Interviewer: The target is a tyrosine specific protein phosphatases domain-containing protein from unclassified Acidobacteriota: MDCHFITRSLCIGVNPQDQSDLKELQSMGITGILSLQSEEDLRDRDPDWEKSAAETEGLTYRNVPITDYDSLDLKWKLPSCVKALRELICAGHRVYLHCTAGISRSPTVGVAYLHWCENWPLNEAVDHAHRARPGCCPLEDVIRRATRPPELDHA

The starting design is a 67-residue minibinder: MLSPEEIAALLRPAYELLRRAMAMVYRRFSETPENSEERRIYRMIMRILEKLFIEVRRYMKKYEKQV

Co-folded model of the target and the binder:
């Protein structure tokens, strides 16, 4: 799989393409999947395929769809995505967070998680993502403009 | 006749170049105004690059598994 661990509990990469990819994720210790793919991303395949395949391998699956190539949708959904990611990690999951290419949507959510939930300075979280997953493009300006959910203060 | 190793060796550099191109275009796309002609053009380029990226990844996985 084209993927990299950002932390021990968080792995970011490409979308799974077949059952062998889900088996590989399971063998890496992944127990939960958070997909950011939208209906447009999935228009050429069964939209329920990944959920069923993940459940077959005993993986917990969640989808919070973000429209690709839409910075406004990413900004608006960022709080919900980070909340979902935090819930999975706090439940004890090692999480695979993905979009289609693992270049922008999922790195942005991952960096926002580090910043909002793990209290990393934003610039350090961005630099860490670049080192951990070379060539990724987290959208720092989107994170700066998004509203941090107040419920994250109670963890 | 090309071996699986030779096919994967040809596909790997193409995959890495596509990743870098997509990251560069995505950054430019994110900086353009929502209703601009530039944004429409970047979106079109991103869709083309994404199709190639998905296919190259599928073939690269196929031949790397045979190695």
């Amino acid at each position: 799989m084209d993927c990299h661990f950002i932390t021990r509990s968080l792995c970011i990469g490409v979308n799974p393409q077949d059952q062998s990819d889900l088996k590989e994720l399971q063998s890496m210790g992944i127990t939960g999947i958070l997909s950011l793919q939208s209906e447009e991303d999935l228009r050429d395949r069964d939209p329920d395929w990944e959920k069923s395949a993940a459940e077959t391998e005993g993986l917990t699956y969640r989808n919070v769809p973000i429209t690709d190539y839409d910075s406004l949708d990413l900004k608006w959904k960022l709080p919900s995505c980070v909340k979902a990611l935090r819930e999975l990690i706090c439940a004890g999951h090692r999480v695979y967070l993905h979009c289609t290419a693992g270049i922008s949507r999922s790195p942005t959510v991952g960096v926002a998680y580090l910043h909002w939930c793990e209290n990393w300075p934003l610039n350090e979280a961005v630099d860490h993502a670049h080192r951990a997953r070379p060539g990724c493009c987290p959208l720092e300006d989107v994170i700066r403009r998004a509203t941090r959910p107040p419920e994250l203060d109670h963890a | 006749m090309l071996s699986p190793e030779e096919i994967a060796a040809l596909l790997r550099p193409a995959y890495e170049l596509l990743r870098r191109a997509m990251a560069m275009v995505y950054r430019r796309f994110s900086e353009t105004p929502e209703n601009s002609e530039e944004r429409r053009i970047y979106r079109m380029i991103m869709r083309i690059l994404e199709k190639l990226f998905i296919e190259v990844r599928r073939y690269m996985k196929k031949y790397e598994k045979q190695v």

How does it sit?

Designer: The structures and changes in binding here are all computed, with none measured. In the binder's first helix, Tyr15 and Arg19 meet target Asp2, while Tyr26 and Phe29 lie against target Tyr69. The second helix also flanks Tyr69, then passes target Thr100 and Val14 to reach an acidic patch.

Interviewer: What does Tyr15→Asn + Arg47→Trp do to the binder?

Designer: Predicted affinity is lower than at the start. The shorter Asn15 loses tyrosine's hydrogen bond and packing with target Asp2, and Trp47 only grazes target Tyr69, where arginine rested. Either could be responsible.

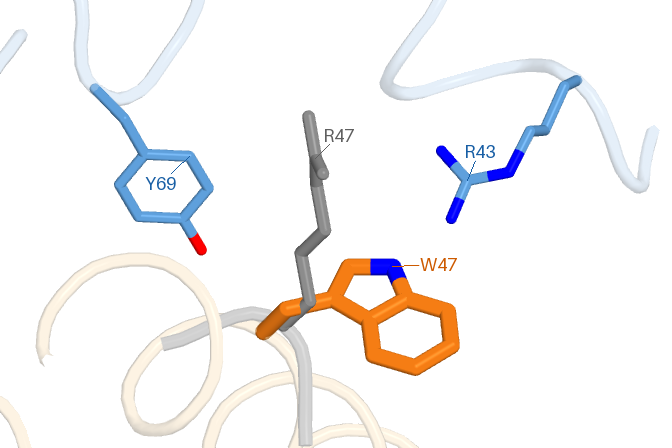
Arg47→Trp near target Arg43 and Tyr69, with the old side chain gray, the new one orange and target residues blue. Here and below, any dashes link polar atoms that lie close in one sampled model; only those that persist from model to model count as bonds in the text.

Interviewer: And Lys65→Tyr?

Designer: It is predicted to be neutral. The salt bridge from the second helix's end to target Glu24 disappears, suggesting that it contributes little.

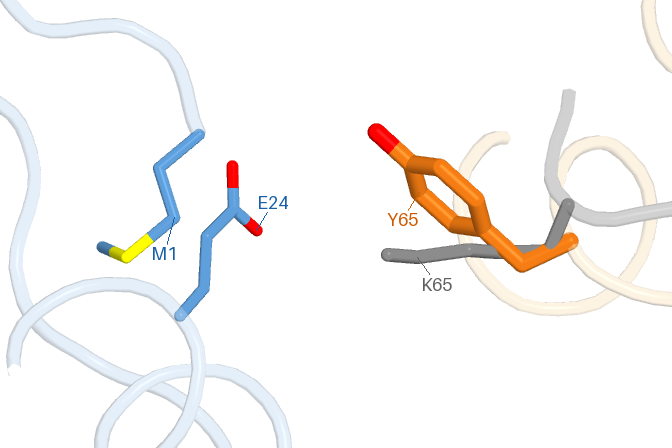
Lys65→Tyr with target Met1 and Glu24.

Interviewer: What about Arg57→Leu + Lys61→Ala?

Designer: That is a predicted loss. Leu57 still touches target Val14 but cannot make arginine's hydrogen bonds to Asn15 and Gln17, while Ala61 gives up salt bridges to target Asp18 and Asp21. This polar patch probably prefers polar, positive partners.

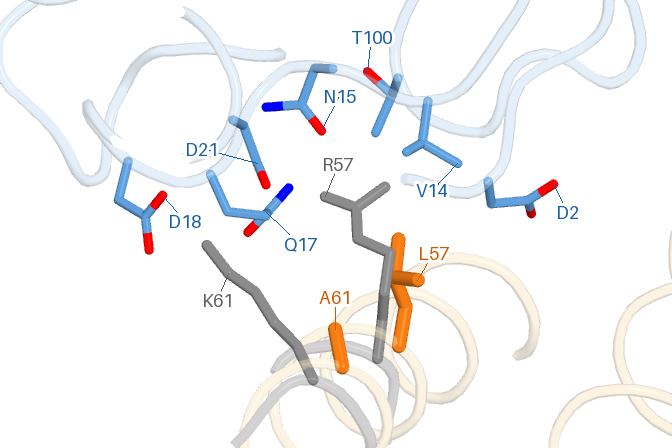
Arg57→Leu + Lys61→Ala with target Val14, Asn15, Gln17, Asp18 and Asp21.

Interviewer: How does Phe29→Tyr fare?

Designer: Predicted affinity is about the same. The ring stays against target Tyr69, and a new hydrogen bond to that residue's backbone brings no evident benefit.

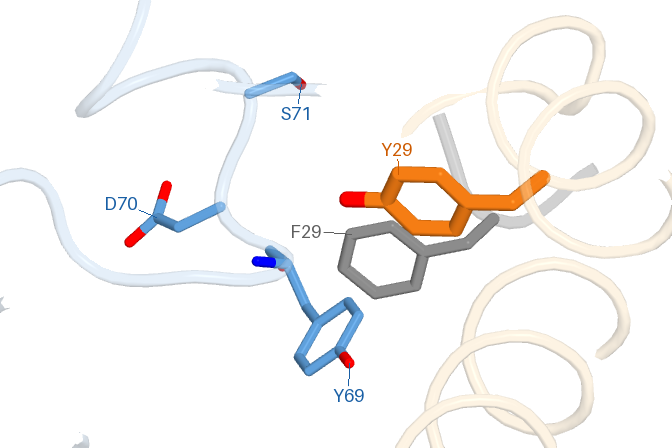
Phe29→Tyr beside target Tyr69, Asp70 and Ser71.

Interviewer: And Tyr26→Arg + Arg43→Met?

Designer: The pair is predicted to be harmless. Both positions keep touching target Tyr69, and Arg26 adds a salt bridge to target Asp68. The cost of partly burying a charge may offset that attraction.

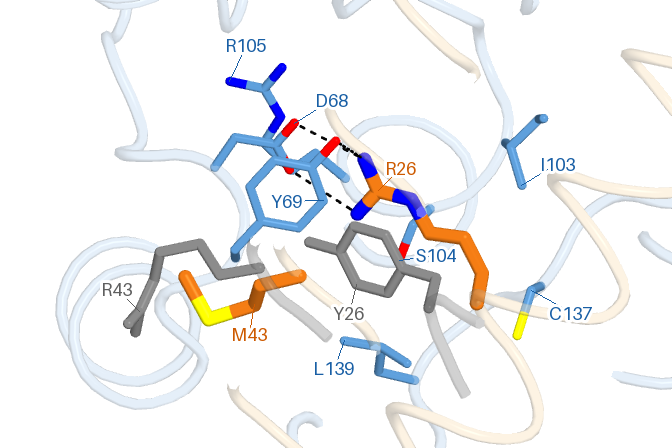
Tyr26→Arg + Arg43→Met with target Asp68, Tyr69 and Ser104.

Interviewer: What comes of Phe29→Leu + Glu50→Asp + Arg57→Trp?

Designer: Together they are predicted to be deleterious. Leu29 retains contact with target Tyr69, but the shorter Asp50 leaves target Thr100 while remaining near negative charges. Trp57 loses the hydrogen bonds to target Asn15 and Gln17. Their effects cannot be separated.

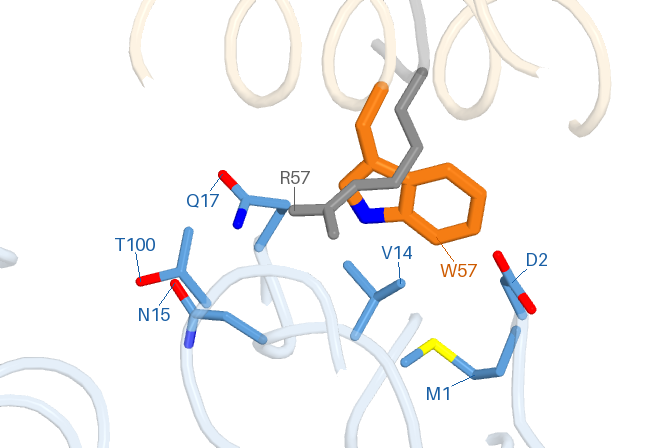
Arg57→Trp with target Met1, Asp2, Val14, Asn15 and Gln17.

Interviewer: And Arg57→Trp + Lys65→Arg?

Designer: Predicted affinity is lower, so the start remains the running best. Arg65 pairs with target Asp18 and Asp21 instead of Glu24, but Trp57 again replaces hydrogen bonding with packing. The recurring losses suggest that Arg57 matters.

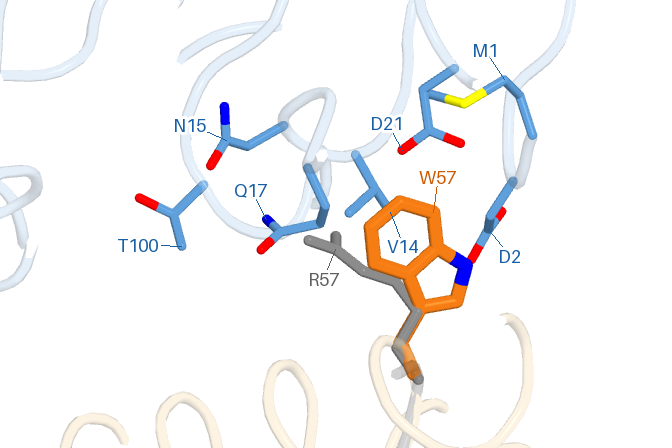
Arg57→Trp near target Met1, Val14, Asn15 and Gln17.

Interviewer: What about Ala23→Ser + Arg43→Ile + Arg47→Lys?

Designer: This is a predicted gain, and it becomes the running best. Where alanine scarcely reached the target, serine's hydroxyl hydrogen-bonds to the backbone of target Gly135. Ile43 and Lys47 preserve the arginines' packing against target Tyr69. The new bond may help, though no mutation is isolated.

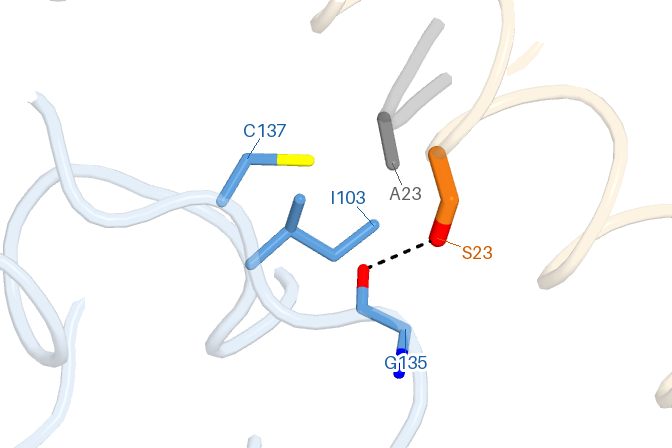
Ala23→Ser with target Ile103, Gly135 and Cys137.

Interviewer: On that design, what does Tyr26→Met + Arg27→Phe + Lys47→Trp do?

Designer: It is predicted to be neutral. Met26 loses a hydrogen bond to target Ser104 but covers much the same surface as tyrosine. Position 27 still only brushes target Cys137, and Trp47 takes over lysine's contact with target Tyr69.

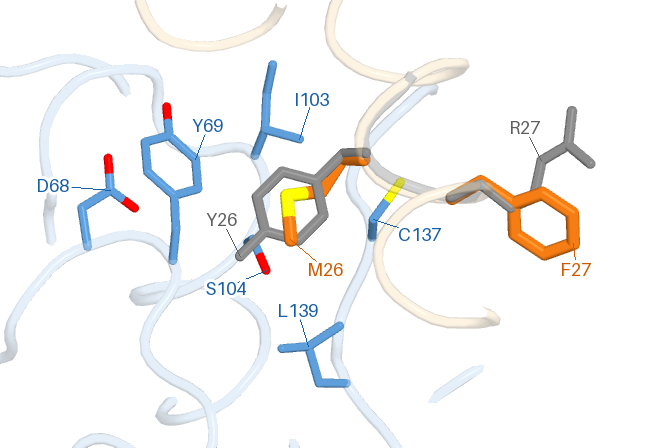
Tyr26→Met + Arg27→Phe with target Tyr69, Ile103, Ser104 and Cys137.

Interviewer: And Arg19→Glu + Phe29→Gly + Ser30→Ala?

Designer: There is a large predicted loss. Glu19 puts a negative charge beside target Asp2, where arginine made a salt bridge, and loses the hydrogen bond to target Pro134's backbone. Gly29 removes the ring against target Tyr69 and may loosen the helix. Position 30 is peripheral either way.

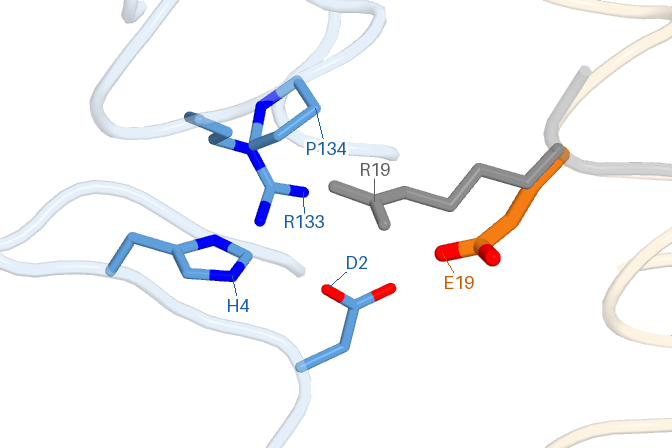
Arg19→Glu with target Asp2, His4, Arg133 and Pro134.

Interviewer: How about Tyr15→Lys + Ser23→Tyr + Arg39→His?

Designer: The combination is predicted to be harmful. Lys15 forms a salt bridge with target Asp2 but lacks the ring's packing. Tyr23 covers more surface yet loses the hydrogen bond to target Gly135, and His39 drops a faint contact with target Ser71. The new interactions apparently do not repay the old.

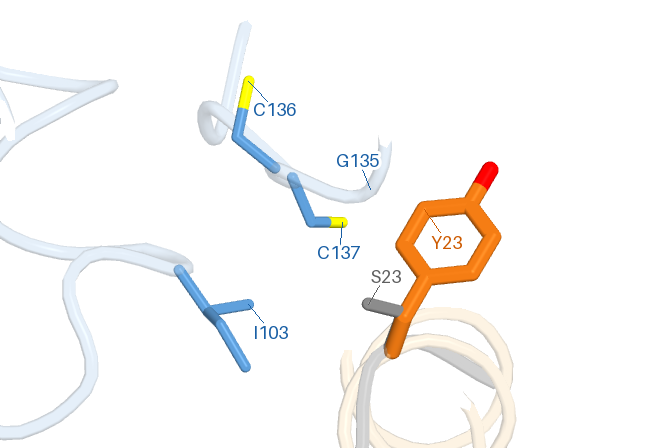
Ser23→Tyr with target Gly135, Cys136 and Cys137.

Interviewer: And Tyr15→Asp + Tyr26→Trp + Phe29→His?

Designer: Predicted affinity is far lower. Trp26 keeps tyrosine's packing, though not its hydrogen bond to target Ser104. Asp15 loses target Asp2, plausibly through repulsion, and the more polar His29 loses target Tyr69. The first helix may thus be weakened at separate anchors.

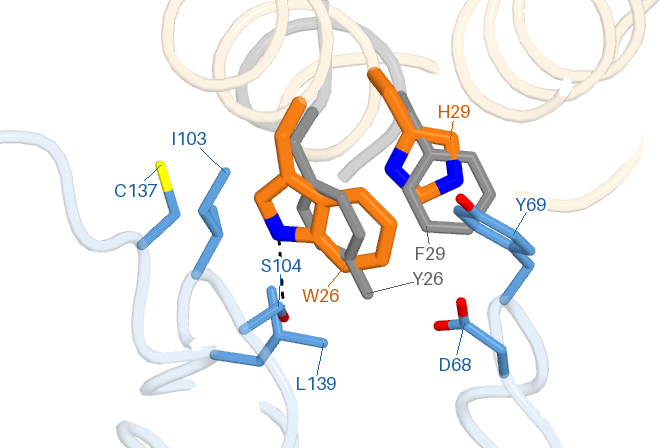
Tyr26→Trp + Phe29→His with target Tyr69, Ile103 and Ser104.

Interviewer: What happens with Met46→Leu + Val56→Thr?

Designer: The pair is predicted to be beneficial and joins the running best. Leu46 rests on target Tyr69 as methionine did, and position 56 has no lasting contact before or after. Nearby polar interactions shift, but the contacts do not clearly explain the gain.

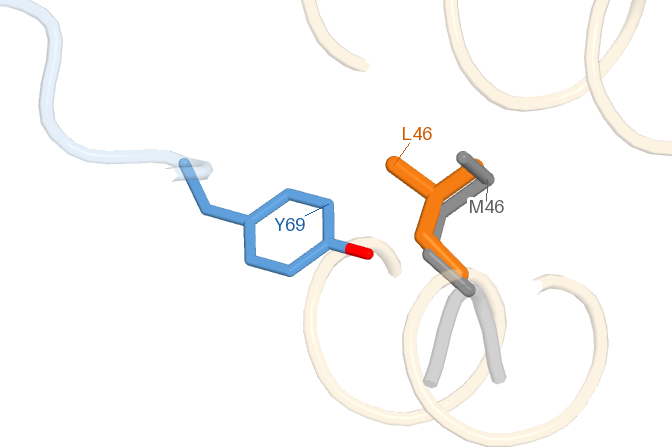
Met46→Leu beside target Tyr69.

Interviewer: And Phe53→Gln?

Designer: Predicted affinity is essentially unchanged. Glutamine keeps contact with target Ala101 while losing Val14, so the ring seems dispensable. The running best retains Phe53.

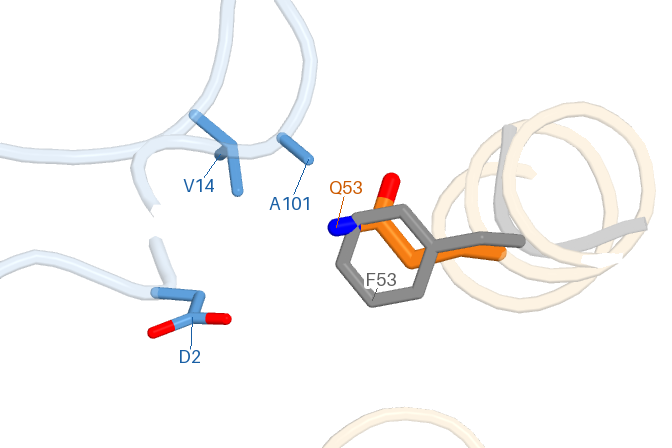
Phe53→Gln with target Asp2, Val14 and Ala101.

Interviewer: What about Arg27→Gln?

Designer: It is predicted to be neutral and is not kept. Both side chains merely skim target Cys137, so there is probably little to lose.

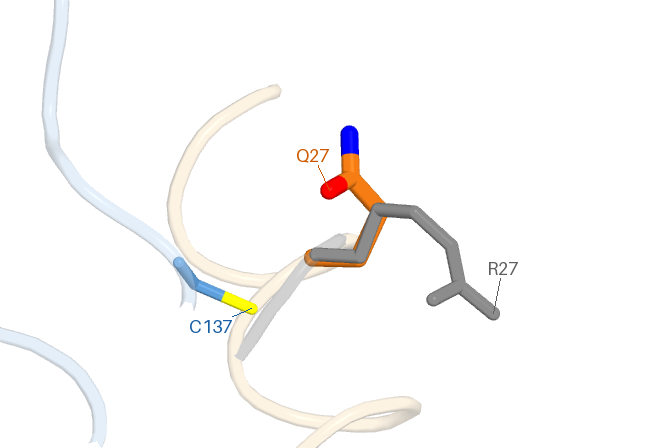
Arg27→Gln near target Cys137.

Interviewer: How does Phe29→Asn + Ile43→Lys fare?

Designer: It gives a predicted loss. Lys43 still lies against target Tyr69, while Asn29 trades packing on that residue for a hydrogen bond to its backbone. Tyr29 made such a bond harmlessly while keeping its ring, which suggests that the ring is what counts.

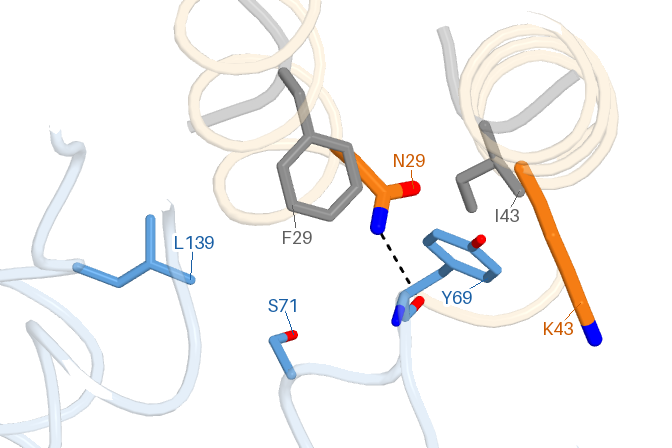
Phe29→Asn + Ile43→Lys with target Tyr69, Ser71 and Leu139.

Interviewer: And Glu50→Met?

Designer: Predicted affinity is higher, making this the running best. Glutamate hydrogen-bonded to target Tyr69 but sat near the acidic Asp41 and Asp68. Methionine gives up that bond, keeps contact with target Thr100 and adds Ala101. Less repulsion and more nonpolar packing are the likely reasons, and the earlier Asp50 offered neither.

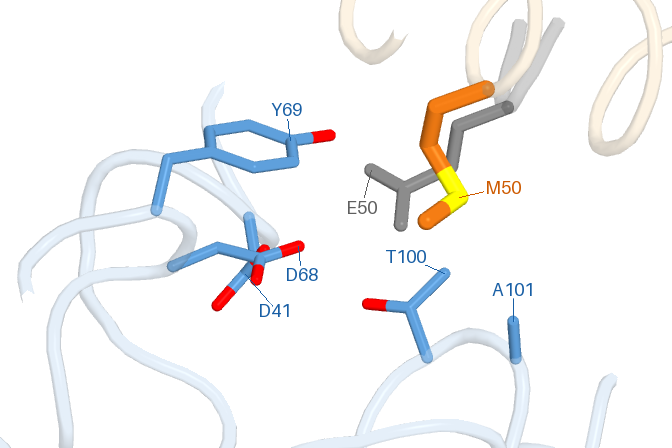
Glu50→Met with target Asp41, Asp68, Tyr69, Thr100 and Ala101.

Interviewer: What about Glu64→Lys?

Designer: The charge reversal is predicted to be neutral and is not kept. Neither side chain has a lasting contact with the target from this end of the second helix.

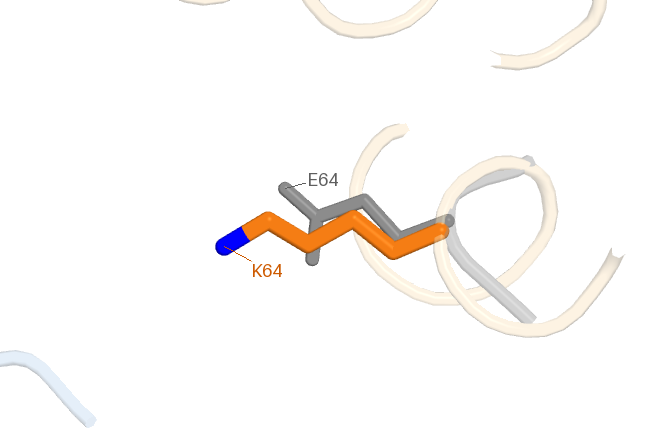
Glu64→Lys, with no target residue close enough to draw.

Interviewer: Which design is best overall?

Designer: The one carrying Ala23→Ser + Arg43→Ile + Met46→Leu + Arg47→Lys + Glu50→Met + Val56→Thr. It shows a large predicted gain over the start, with a confidently modelled interface.

Its sequence is: MLSPEEIAALLRPAYELLRRAMSMVYRRFSETPENSEERRIYIMILKILMKLFIETRRYMKKYEKQV

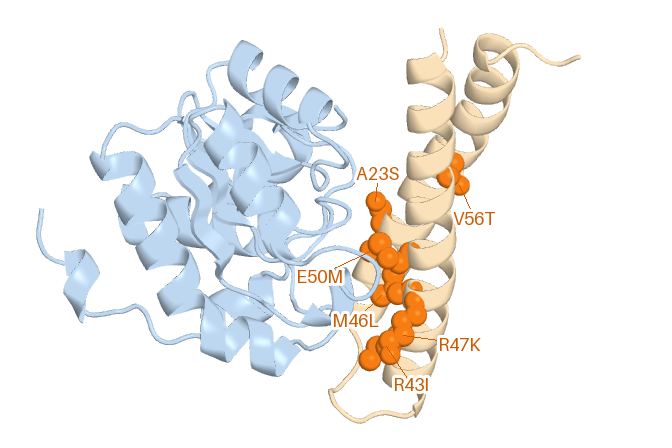
The final complex, with the target pale blue, the binder pale orange and side chains that differ from the start as orange spheres.

Interviewer: What does this target want from a binder?

Designer: On the first helix, the predictions favor Tyr15 and positive Arg19 at target Asp2, a small hydrogen-bond donor at 23 for target Gly135, and phenylalanine or tyrosine at 29 against target Tyr69. On the second, they favor Ile43, Leu46 and Lys47 around that same tyrosine, uncharged methionine at 50, and Arg57 and Lys61 facing target Asn15, Asp18 and Asp21. Binder positions 26, 27, 53, 64 and 65 appear more tolerant.

The predictions argue against acidic side chains at binder positions 15, 19 and 50, removing the six-membered rings at 15 or 29, and hydrophobic replacements for Arg57. Only the gain at 50 is isolated by a single mutation; the other preferences are inferred mainly from combinations.